# Design review: a nanobody against the sulfurtransferase TusB

The target is TusB, a sulfurtransferase from unclassified Gammaproteobacteria; the sequence shown may be one domain of it. In bacteria, TusB belongs to a sulfur relay that helps modify tRNA.

Target sequence: MTLHIITRSDTQSQSIHHCLSFIGENDILLFIEDGTYCILNNALSKQMHDKNIQCYYLQADLVARGLTTTNNTKVVDYRAFVTLTENHHPSQTWG

The binder is a nanobody of 124 residues, numbered sequentially along the chain rather than by an antibody scheme. Its three variable loops, CDR1 to CDR3, are where most of the substitutions fall.

Starting design: QVQLVESGGGLVQAGDSLTLSCAASGRTSRITAVGWFRQHPGKEREFVASISLLLDETYYADSVKGRFTISRDDVKNMVYLQMNSLKPEDTAVYYCAADIHRLETPRAENYNYWGQGTQVTVSS

Modelled complex:
């Protein structure tokens, strides 16, 4: 059970696509920094939904980039981010 | 490293209310979600309700929605299940469970820690 952290957008890097080819069904996907721009890619969102991947976006990084969310978007604050990173061994950063 | 103890079970009449408590101890800051499950005689455990402590969201099985309420007290490290309008089919052993990995999980196999269970019996 792995926490996967995406730090770069789908237009900056192939890292999200590499992560999705590797990710297990019980793993968690967390978008931070420029990775939060992935929220704008509807095809990517559909792919994650079809795989039943639990995905979350760091609130501070969304706000910093002026990104808006929908009712179905799961947003975590810094406390949740710290708890997730403390509890997942191993975690993987894709950037 | 997380220990859970249920309390508050007992014998009640149909239509009564009962509150179950789940006391968490140990490394409770790691808990991401708490769930209540129940097991009828000879059957597998079934999901009742859960609360995501990090998302602050609650989830209920259809069979209990509107009658049961899950809540928490972070200061006391307690999670409660308020059960109203109890029916004989609510008779079961109720288990509290804690997850340390996922933020939302209605599936029993995802919970890392379990209590010993408390019997609830609802007579007609």
């Amino acid at each position: 059970m792995t926490l996967h952290i995406i730090t770069r957008s789908d237009t900056q890097s192939q890292s999200i696509h590499h992560c999705l080819s590797f990710i297990g069904e019980n793993d968690i996907l967390l978008f931070i920094e420029d990775g939060t721009y992935c929220i704008l890619n509807n095809a990517l969102s559909k792919q994650m939904h079809d795989k039943n991947i639990q995905c979350y976006y760091l609130q501070a990084d969304l706000v910093a980039r002026g990104l808006t969310t929908t009712n179905n978007t799961k947003v975590v604050d810094y406390r949740a981010f710290v708890t997730l990173t403390e509890n997942h061994h191993p975690s993987q950063t894709w950037g | 490293q997380v220990q859970l103890v249920e309390s508050g079970g007992g014998l009640v009449q149909a239509g009564d209310s009962l509150t179950l408590s789940c006391a968490a101890s140990g490394r409770t800051s790691r808990i991401t979600a708490v769930g209540w499950f129940r097991q009828h005689p000879g059957k597998e455990r079934e999901f009742v309700a859960s609360i995501s402590l990090l998302l602050d969201e609650t989830y209920y099985a259809d069979s209990v929605k509107g009658r049961f309420t899950i809540s928490r007290d972070d200061v006391k490290n307690m999670v409660y299940l308020q059960m109203n309008s109890l029916k004989p089919e609510d008779t079961a052993v109720y288990y509290c469970a804690a997850d340390i990995h996922r933020l939302e999980t209605p599936r029993a196999e995802n919970y890392n820690y379990w209590g010993q269970g408390t019997q609830v019996t609802v007579s007609s």

How the starting design sits is an open question: the model cannot settle on a placement for it, so no starting contact can be trusted. Structures and outcomes here are all computed: each verdict condenses how a structure prediction model sees the interface, and none is a laboratory result. Each mutant below is built on the running best, which at first is the starting design.

1. The first mutant carries one substitution, Leu103 to Ile, in CDR3. Per the model, binding after Leu103 to Ile, relative to the running best, moves downward. Neither version is placed with confidence, so the contacts cannot explain the drop. The two side chains are equally apolar and differ only in shape. The starting design remains the running best.

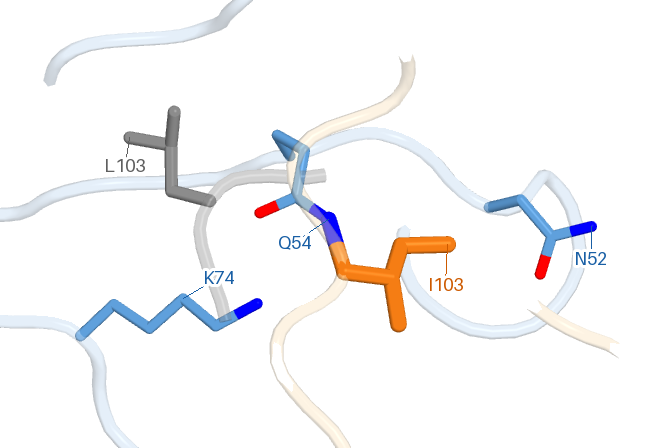
Leu103 (gray) to Ile (orange), with the old binder laid onto the new pose and target residues Asn52, Gln54 and Lys74 in blue. These views use one predicted model apiece and draw its polar contacts as dashes; the text counts only contacts that most of the models share.

2. This mutant combines Ser29 to Ala in CDR1, Leu54 to Phe in CDR2, and Arg102 to Leu and Leu103 to Ile in CDR3. The target is predicted to associate with it less readily than with the running best. Again no placement is reliable before or after, so nothing at the interface accounts for the result, and the four substitutions cannot be told apart. The starting design stays in place.

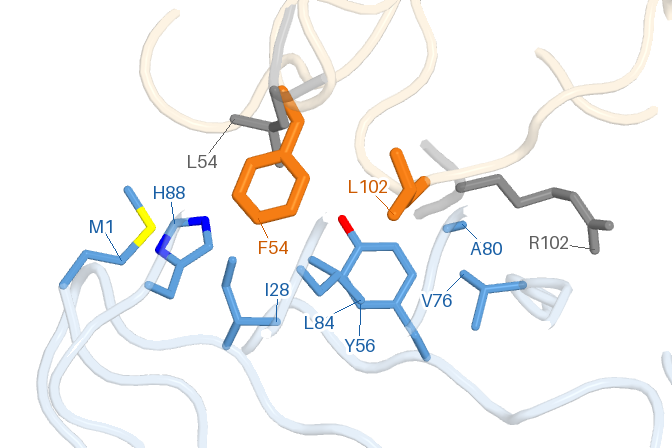
Arg102 to Leu and Leu54 to Phe, with the old binder laid onto the new pose, near target residues Met1, Ile28, Tyr56, Val76, Ala80, Leu84 and His88.

3. Three neighbors in CDR3 change together: Ile100 to Thr, His101 to Arg and Leu103 to Tyr. The predicted binding call for this set against the target is a gain. The model now settles on a pose. Tyr103 lies against the target's Ile28, Leu84 and His88, hydrogen-bonds to His88, and makes a backbone hydrogen bond to Gln54. Arg101 only brushes Met1, Asn26 and Gln54, and Thr100 only brushes Met1. Tyrosine, both aromatic and polar, plausibly suits this mixed patch, though the set does not show which substitution matters most. All three carry forward in the new running best.

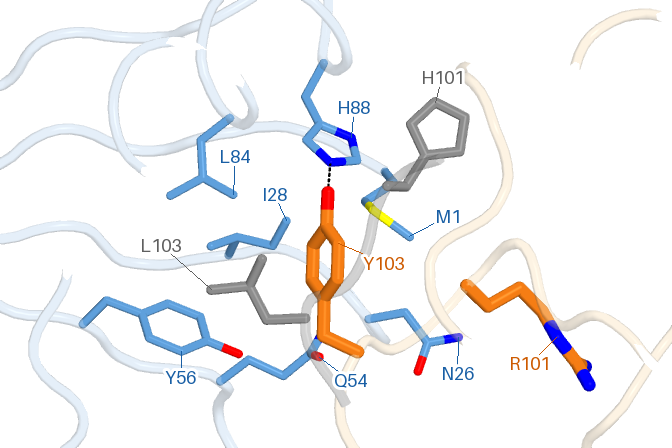
Leu103 to Tyr and His101 to Arg, near target residues Met1, Asn26, Ile28, Gln54, Tyr56, Leu84 and His88.

4. The substitutions are Ala33 to Leu in CDR1, with Arg101 to Phe, Tyr103 to Pro and Glu104 to Tyr in CDR3. With them, predicted binding comes out far weaker than for the running best. Ala33 has no steady contact with the target, but Tyr103 holds the patch just described and Glu104 hydrogen-bonds to the target's Tyr56. The mutant has no dependable pose. Proline is smaller than tyrosine and not aromatic, so it probably cannot replace those contacts, but the blame is shared. The running best is unchanged.

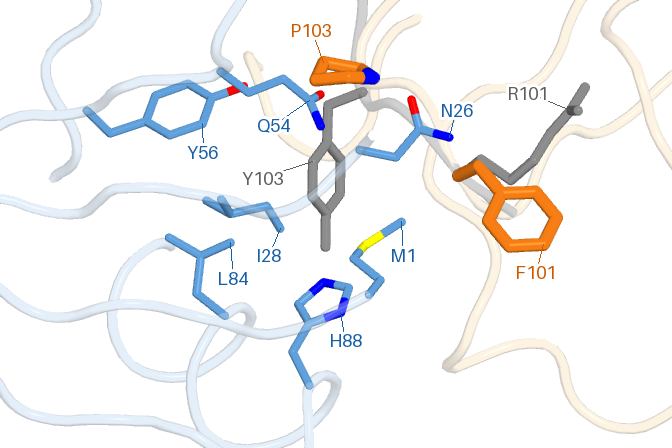
Arg101 to Phe and Tyr103 to Pro, laid onto the earlier design's pose, near target residues Met1, Asn26, Ile28, Gln54, Tyr56, Leu84 and His88.

5. Here Leu55 to Val in CDR2 joins Thr100 to Ile, Arg101 to Trp and Tyr103 to Arg in CDR3. By the model's reckoning, this variant is a far weaker binder than the running best. Leu55 had rested on the target's Lys74 and Val76, and Tyr103 on its Ile28 and Leu84; the mutant's pose is too uncertain to show what replaces them. One likely problem is arginine at 103, which sets a charge against apolar Ile28 and Leu84. None of the four is kept.

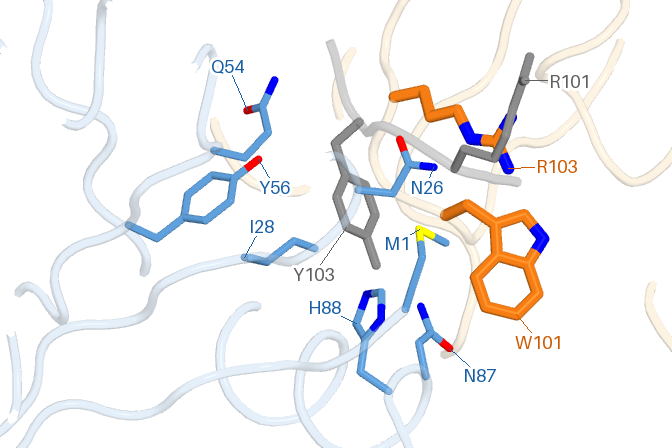
Tyr103 to Arg and Arg101 to Trp, near target residues Met1, Asn26, Ile28, Gln54, Tyr56, Asn87 and His88.

6. This mutant pairs Leu54 to Met in CDR2 with Thr100 to Ile and Arg101 to His in CDR3. Against the running best, it loses heavily on predicted affinity. Leu54 had nestled against the target's Tyr56, Ala80, Thr83 and Leu84, while residues 100 and 101 made only slight contact. Methionine is also apolar and of similar size, so it is not the obvious culprit, but the set cannot settle that. The running best stands.

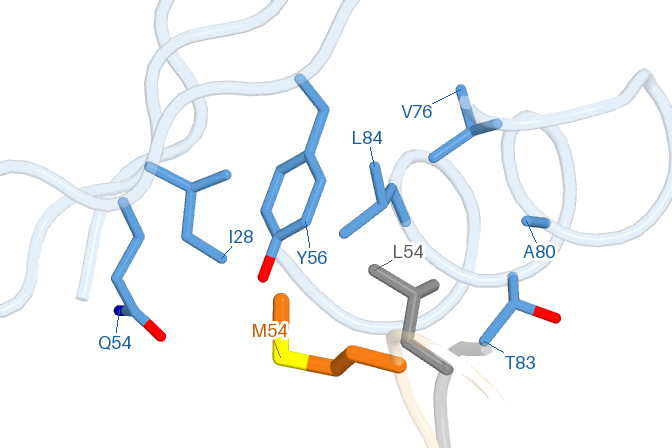
Leu54 to Met, laid onto the earlier design's pose, near target residues Ile28, Gln54, Tyr56, Val76, Ala80, Thr83 and Leu84.

7. Arg101 to His, in CDR3, is now tried alone. Per the model, binding after Arg101 to His, relative to the running best, moves sharply downward, and the confident pose is lost. Arginine's contacts with the target's Met1, Asn26 and Gln54 are slight, so they do not explain so large a drop. Histidine is shorter and less reliably charged, which may matter. Arginine stays.

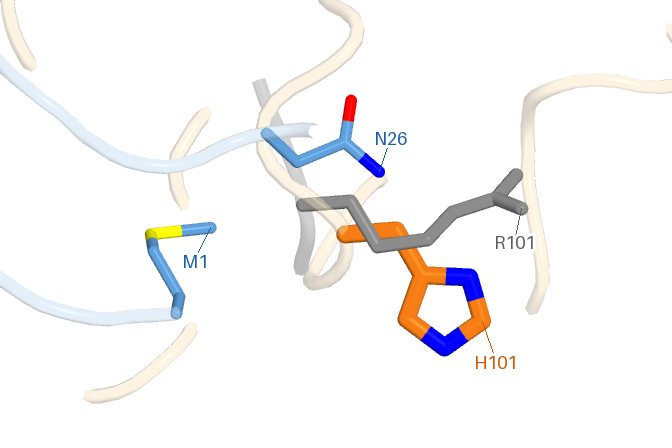
Arg101 to His, laid onto the earlier design's pose, near target residues Met1 and Asn26.

8. The substitutions are Ser29 to Lys in CDR1, with Arg101 to Leu and Tyr103 to Pro in CDR3. The target is predicted to associate with this variant less readily than with the running best. The binder shifts. Leu101 now rests on the target's Met1, Ile28 and His89, and Arg30, Thr32 and Asp99 also gain contacts. In exchange, Pro103 touches nothing steadily, residue 29 loses its backbone hydrogen bond to Asn87, and Glu104 loses Tyr56. The new contacts probably do not make up for the lost ones. The running best is kept.

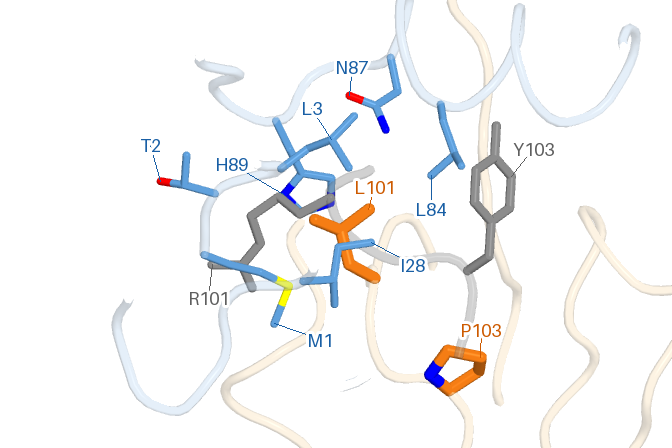
Arg101 to Leu and Tyr103 to Pro, with the old binder laid onto the new pose, near target residues Met1, Thr2, Leu3, Ile28, Leu84, Asn87 and His89.

9. Two CDR2 substitutions, Leu55 to Tyr and Glu57 to Gly, come with two in CDR3, Thr100 to Pro and Arg101 to Asp. The predicted binding call for this set against the target is a large loss. Glu57 had formed a salt bridge with the target's Lys74. Glycine has no side chain to offer, so that charge pairing must go, and aspartate reverses the charge at 101. No reliable pose remains to divide the damage among the four. Nothing carries forward.

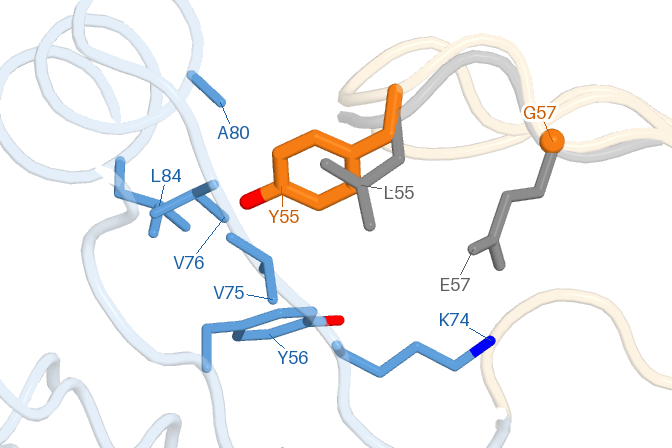
Leu55 to Tyr and Glu57 to Gly, laid onto the earlier design's pose, near target residues Tyr56, Lys74, Val75, Val76, Ala80 and Leu84.

10. This mutant brings Leu54 to Ser in CDR2, with Arg101 to Lys and Tyr103 to Ala in CDR3. With these substitutions, predicted binding comes out far weaker than for the running best. Leu54 and Tyr103 had covered much of the target's apolar surface, including Ile28, Ala80 and Leu84. Serine is small and polar and alanine is small, so both probably leave that surface poorly covered. Lysine keeps the positive charge at 101, but its own effect is hidden in the set. The running best holds.

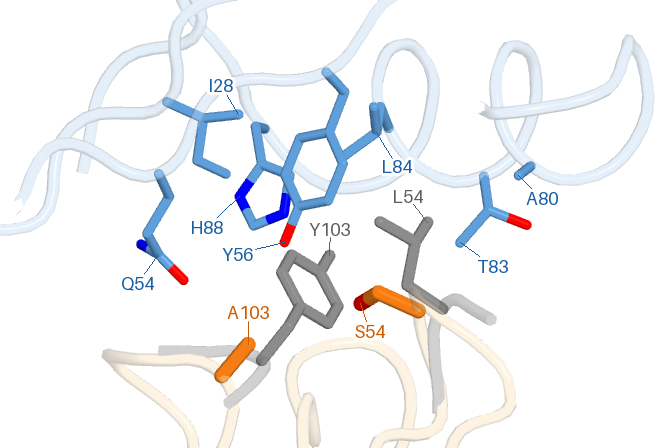
Leu54 to Ser and Tyr103 to Ala, laid onto the earlier design's pose, near target residues Ile28, Gln54, Tyr56, Ala80, Thr83, Leu84 and His88.

11. Leu55 to Ile, in CDR2, is tested alone. By the model's reckoning, this variant is a weaker binder than the running best. Leu55 had lain along both Lys74 and Val76 of the target; Ile55 keeps Lys74 but loses Val76. The two residues are equally apolar, so the change in shape, and the contact lost with it, is the likely reason. Leucine stays in this background.

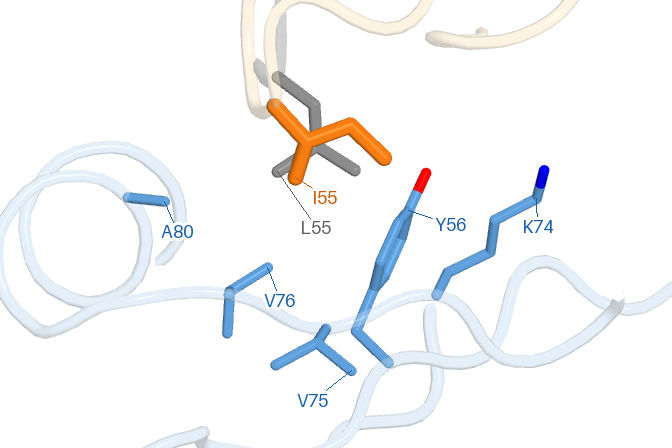
Leu55 to Ile, near target residues Tyr56, Lys74, Val75, Val76 and Ala80.

12. Thr100 to Ile, in CDR3, also comes alone. Against the running best, this variant loses heavily on predicted affinity, and its pose becomes unreliable. Threonine had only grazed the target's Met1, so the contacts do not explain the size of the fall. Threonine is kept.

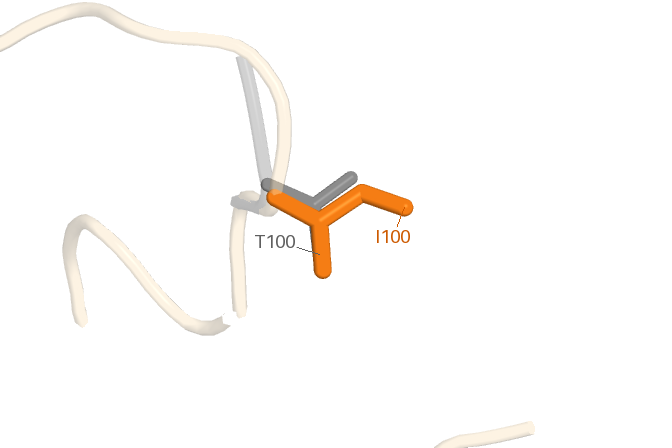
Thr100 to Ile, laid onto the earlier design's pose, with no target residue close enough to be drawn.

13. The set is Thr32 to Leu in CDR1, with Tyr103 to Pro, Glu104 to Thr and Tyr111 to Phe in CDR3. Per the model, binding after these substitutions, relative to the running best, moves sharply downward. Tyr111 has no steady contact and Thr32 only a slight one with Met1. The contacts most at risk are therefore those of Tyr103 and the hydrogen bond from Glu104 to the target's Tyr56. Threonine is shorter and uncharged, so it may not reach, but no single change can be blamed. The running best remains.

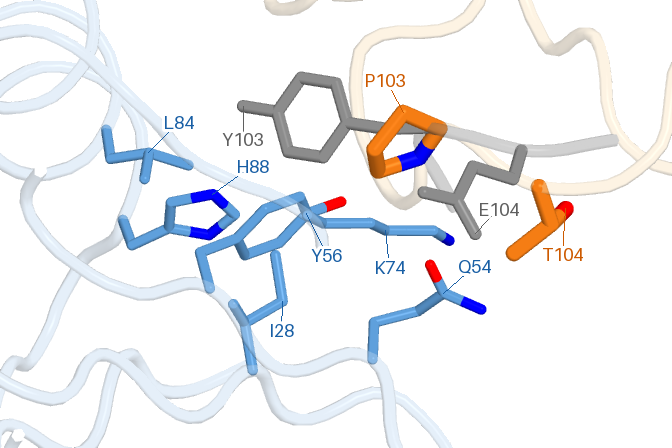
Tyr103 to Pro and Glu104 to Thr, near target residues Ile28, Gln54, Tyr56, Lys74, Leu84 and His88.

14. Four substitutions arrive together: Leu54 to Met and Leu55 to Ile in CDR2, and Thr100 to Ile and Tyr103 to Ile in CDR3. The target is predicted to associate with this variant more readily than with the running best. The pose shifts. Met54 keeps Ala80, Thr83 and Leu84, Ile55 moves onto Tyr56, and Ile103 sits against Ile28, Tyr56 and Leu84. The backbone of residue 100 now hydrogen-bonds to Asn87, as do the backbone and side chain of Arg30. Tyr103's hydrogen bonds and Arg102's contacts with Asn52 and Gln54 are given up. Ile55 and Ile100 each cost binding alone, so the gain probably depends on the combination and the new pose. All four carry forward.

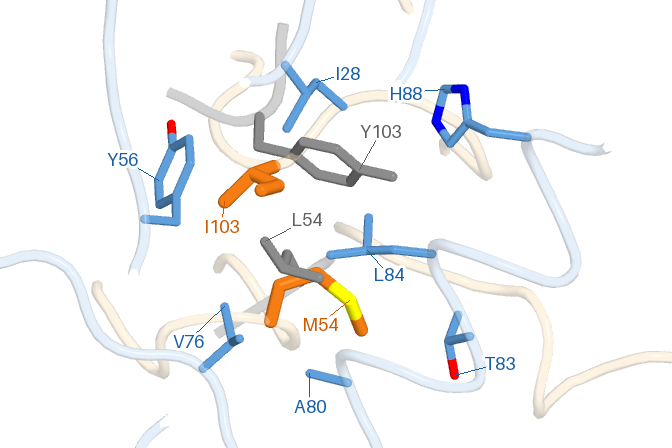
Leu54 to Met and Tyr103 to Ile, near target residues Ile28, Tyr56, Val76, Ala80, Thr83, Leu84 and His88.

15. This mutant holds Ser29 to Ala and Arg30 to Ser in CDR1, with Ile100 to Tyr and Ile103 to Val in CDR3. The predicted binding call for this set against the target is a large loss. In the running best, Arg30 and residue 100 hold Asn87, and Ile103 fills the space by Ile28, Tyr56 and Leu84. Serine is much shorter than arginine and uncharged, so its side chain probably cannot reach Asn87 in the same way. The four effects remain entangled, and none is kept.

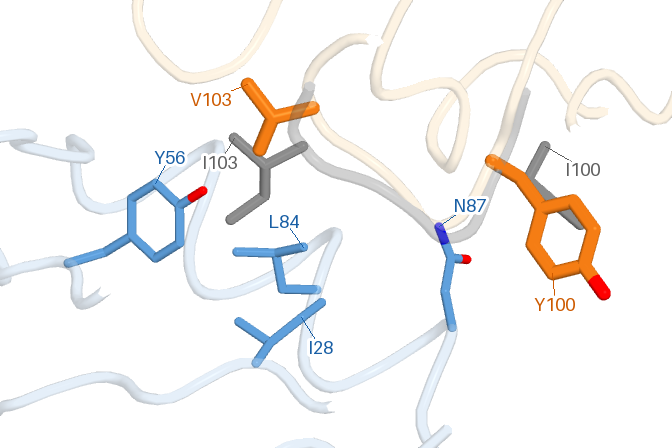
Ile103 to Val and Ile100 to Tyr, laid onto the earlier design's pose, near target residues Ile28, Tyr56, Leu84 and Asn87.

16. Arg101 to His returns, alone, in the new background. With Arg101 to His, predicted binding comes out far weaker than for the running best. Arg101 now does much more than before: its side chain hydrogen-bonds to the backbone of the target's Met1 and Asn87, and it both hydrogen-bonds to and lies against His88. The shorter histidine probably cannot span these partners. Arginine stays.

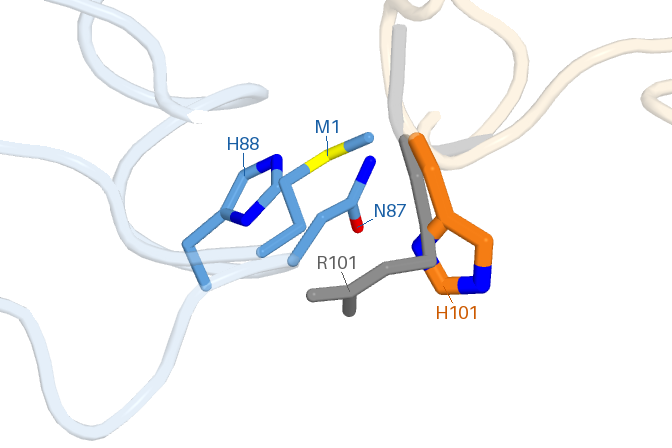
Arg101 to His, laid onto the earlier design's pose, near target residues Met1, Asn87 and His88.

17. The substitutions are Arg30 to His in CDR1, with Arg102 to Phe and Glu104 to Tyr in CDR3. By the model's reckoning, this variant is a far weaker binder than the running best. Arg30 had held Asn87, Arg102 had rested on Met1, and Glu104 had paired with Lys74 while hydrogen-bonding to Tyr56. Tyrosine carries no negative charge, so the salt bridge to Lys74 cannot survive, though the other two changes may matter as much. The running best is unchanged.

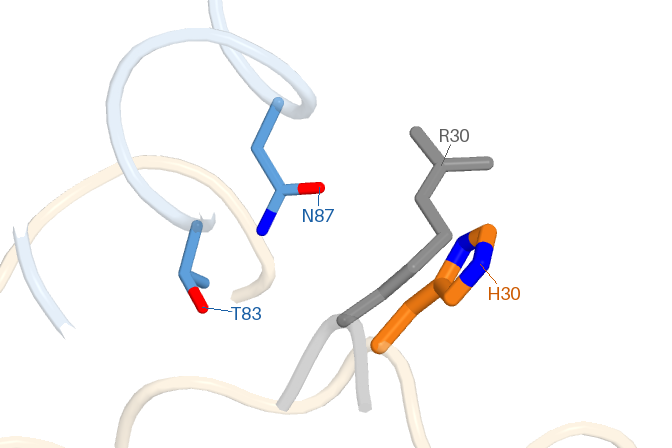
Arg30 to His, near target residues Thr83 and Asn87.

18. Ala33 to Ile, in CDR1, is made alone. Against the running best, this variant wins on predicted affinity by a wide margin. Yet residue 33 has no steady contact with the target before or after. Elsewhere, Glu104 now also lies against Tyr56, while Ser29 loses its backbone hydrogen bond to Thr83. These small changes do not explain so large a gain; the bulkier apolar side chain may act indirectly, by steadying the binder's own loops. Ile33 carries forward.

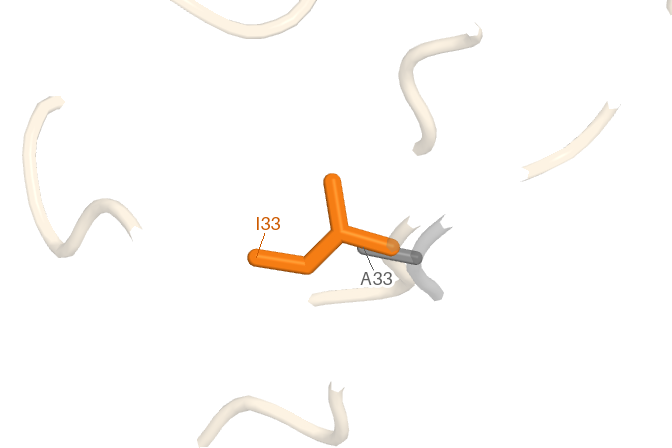
Ala33 to Ile, with no target residue close enough to be drawn.

The overall best is this last variant. It differs from the starting design by Ala33 to Ile, Leu54 to Met, Leu55 to Ile, His101 to Arg and Leu103 to Ile; position 100 has returned to its original isoleucine. It is predicted to bind far better than the start, through a confidently modelled interface.

Overall best design: QVQLVESGGGLVQAGDSLTLSCAASGRTSRITIVGWFRQHPGKEREFVASISLMIDETYYADSVKGRFTISRDDVKNMVYLQMNSLKPEDTAVYYCAADIRRIETPRAENYNYWGQGTQVTVSS

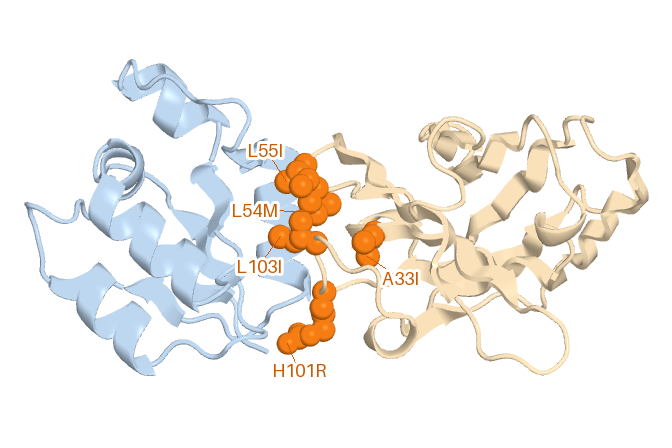
The whole complex, with the target in pale blue, the binder in pale orange, and the side chains that differ from the starting design as orange spheres.

What this target wants, as far as the predictions show, is an apolar center with charged and polar contacts around it. The center is the target's Ile28, Tyr56, Ala80, Thr83 and Leu84, and the predictions favor medium-sized apolar side chains there: methionine at 54 and isoleucine at 55 and 103. Tyrosine at 103 also served in an earlier pose. Proline, alanine, arginine and valine at 103, and serine at 54, appear only in losing sets, so small or charged replacements look risky without being individually proven so.

Around that center, position 101 gives the clearest lesson. Arginine is favored beside Met1 and His88, and histidine alone brings a large predicted loss in two backgrounds. Arg30 suits Asn87, while Glu57 and Glu104 suit Lys74, with Glu104 also serving Tyr56. Every set that removes one of these three charges loses, though always alongside other changes.

Two cautions remain. Isoleucine at 55 or 100 is predicted to hurt alone in one background, yet it belongs to a winning set, so a substitution is best judged in the pose it will occupy. And position 33 favors isoleucine without touching the target, whereas leucine there was tried only in a losing set. Residues behind the interface deserve testing too.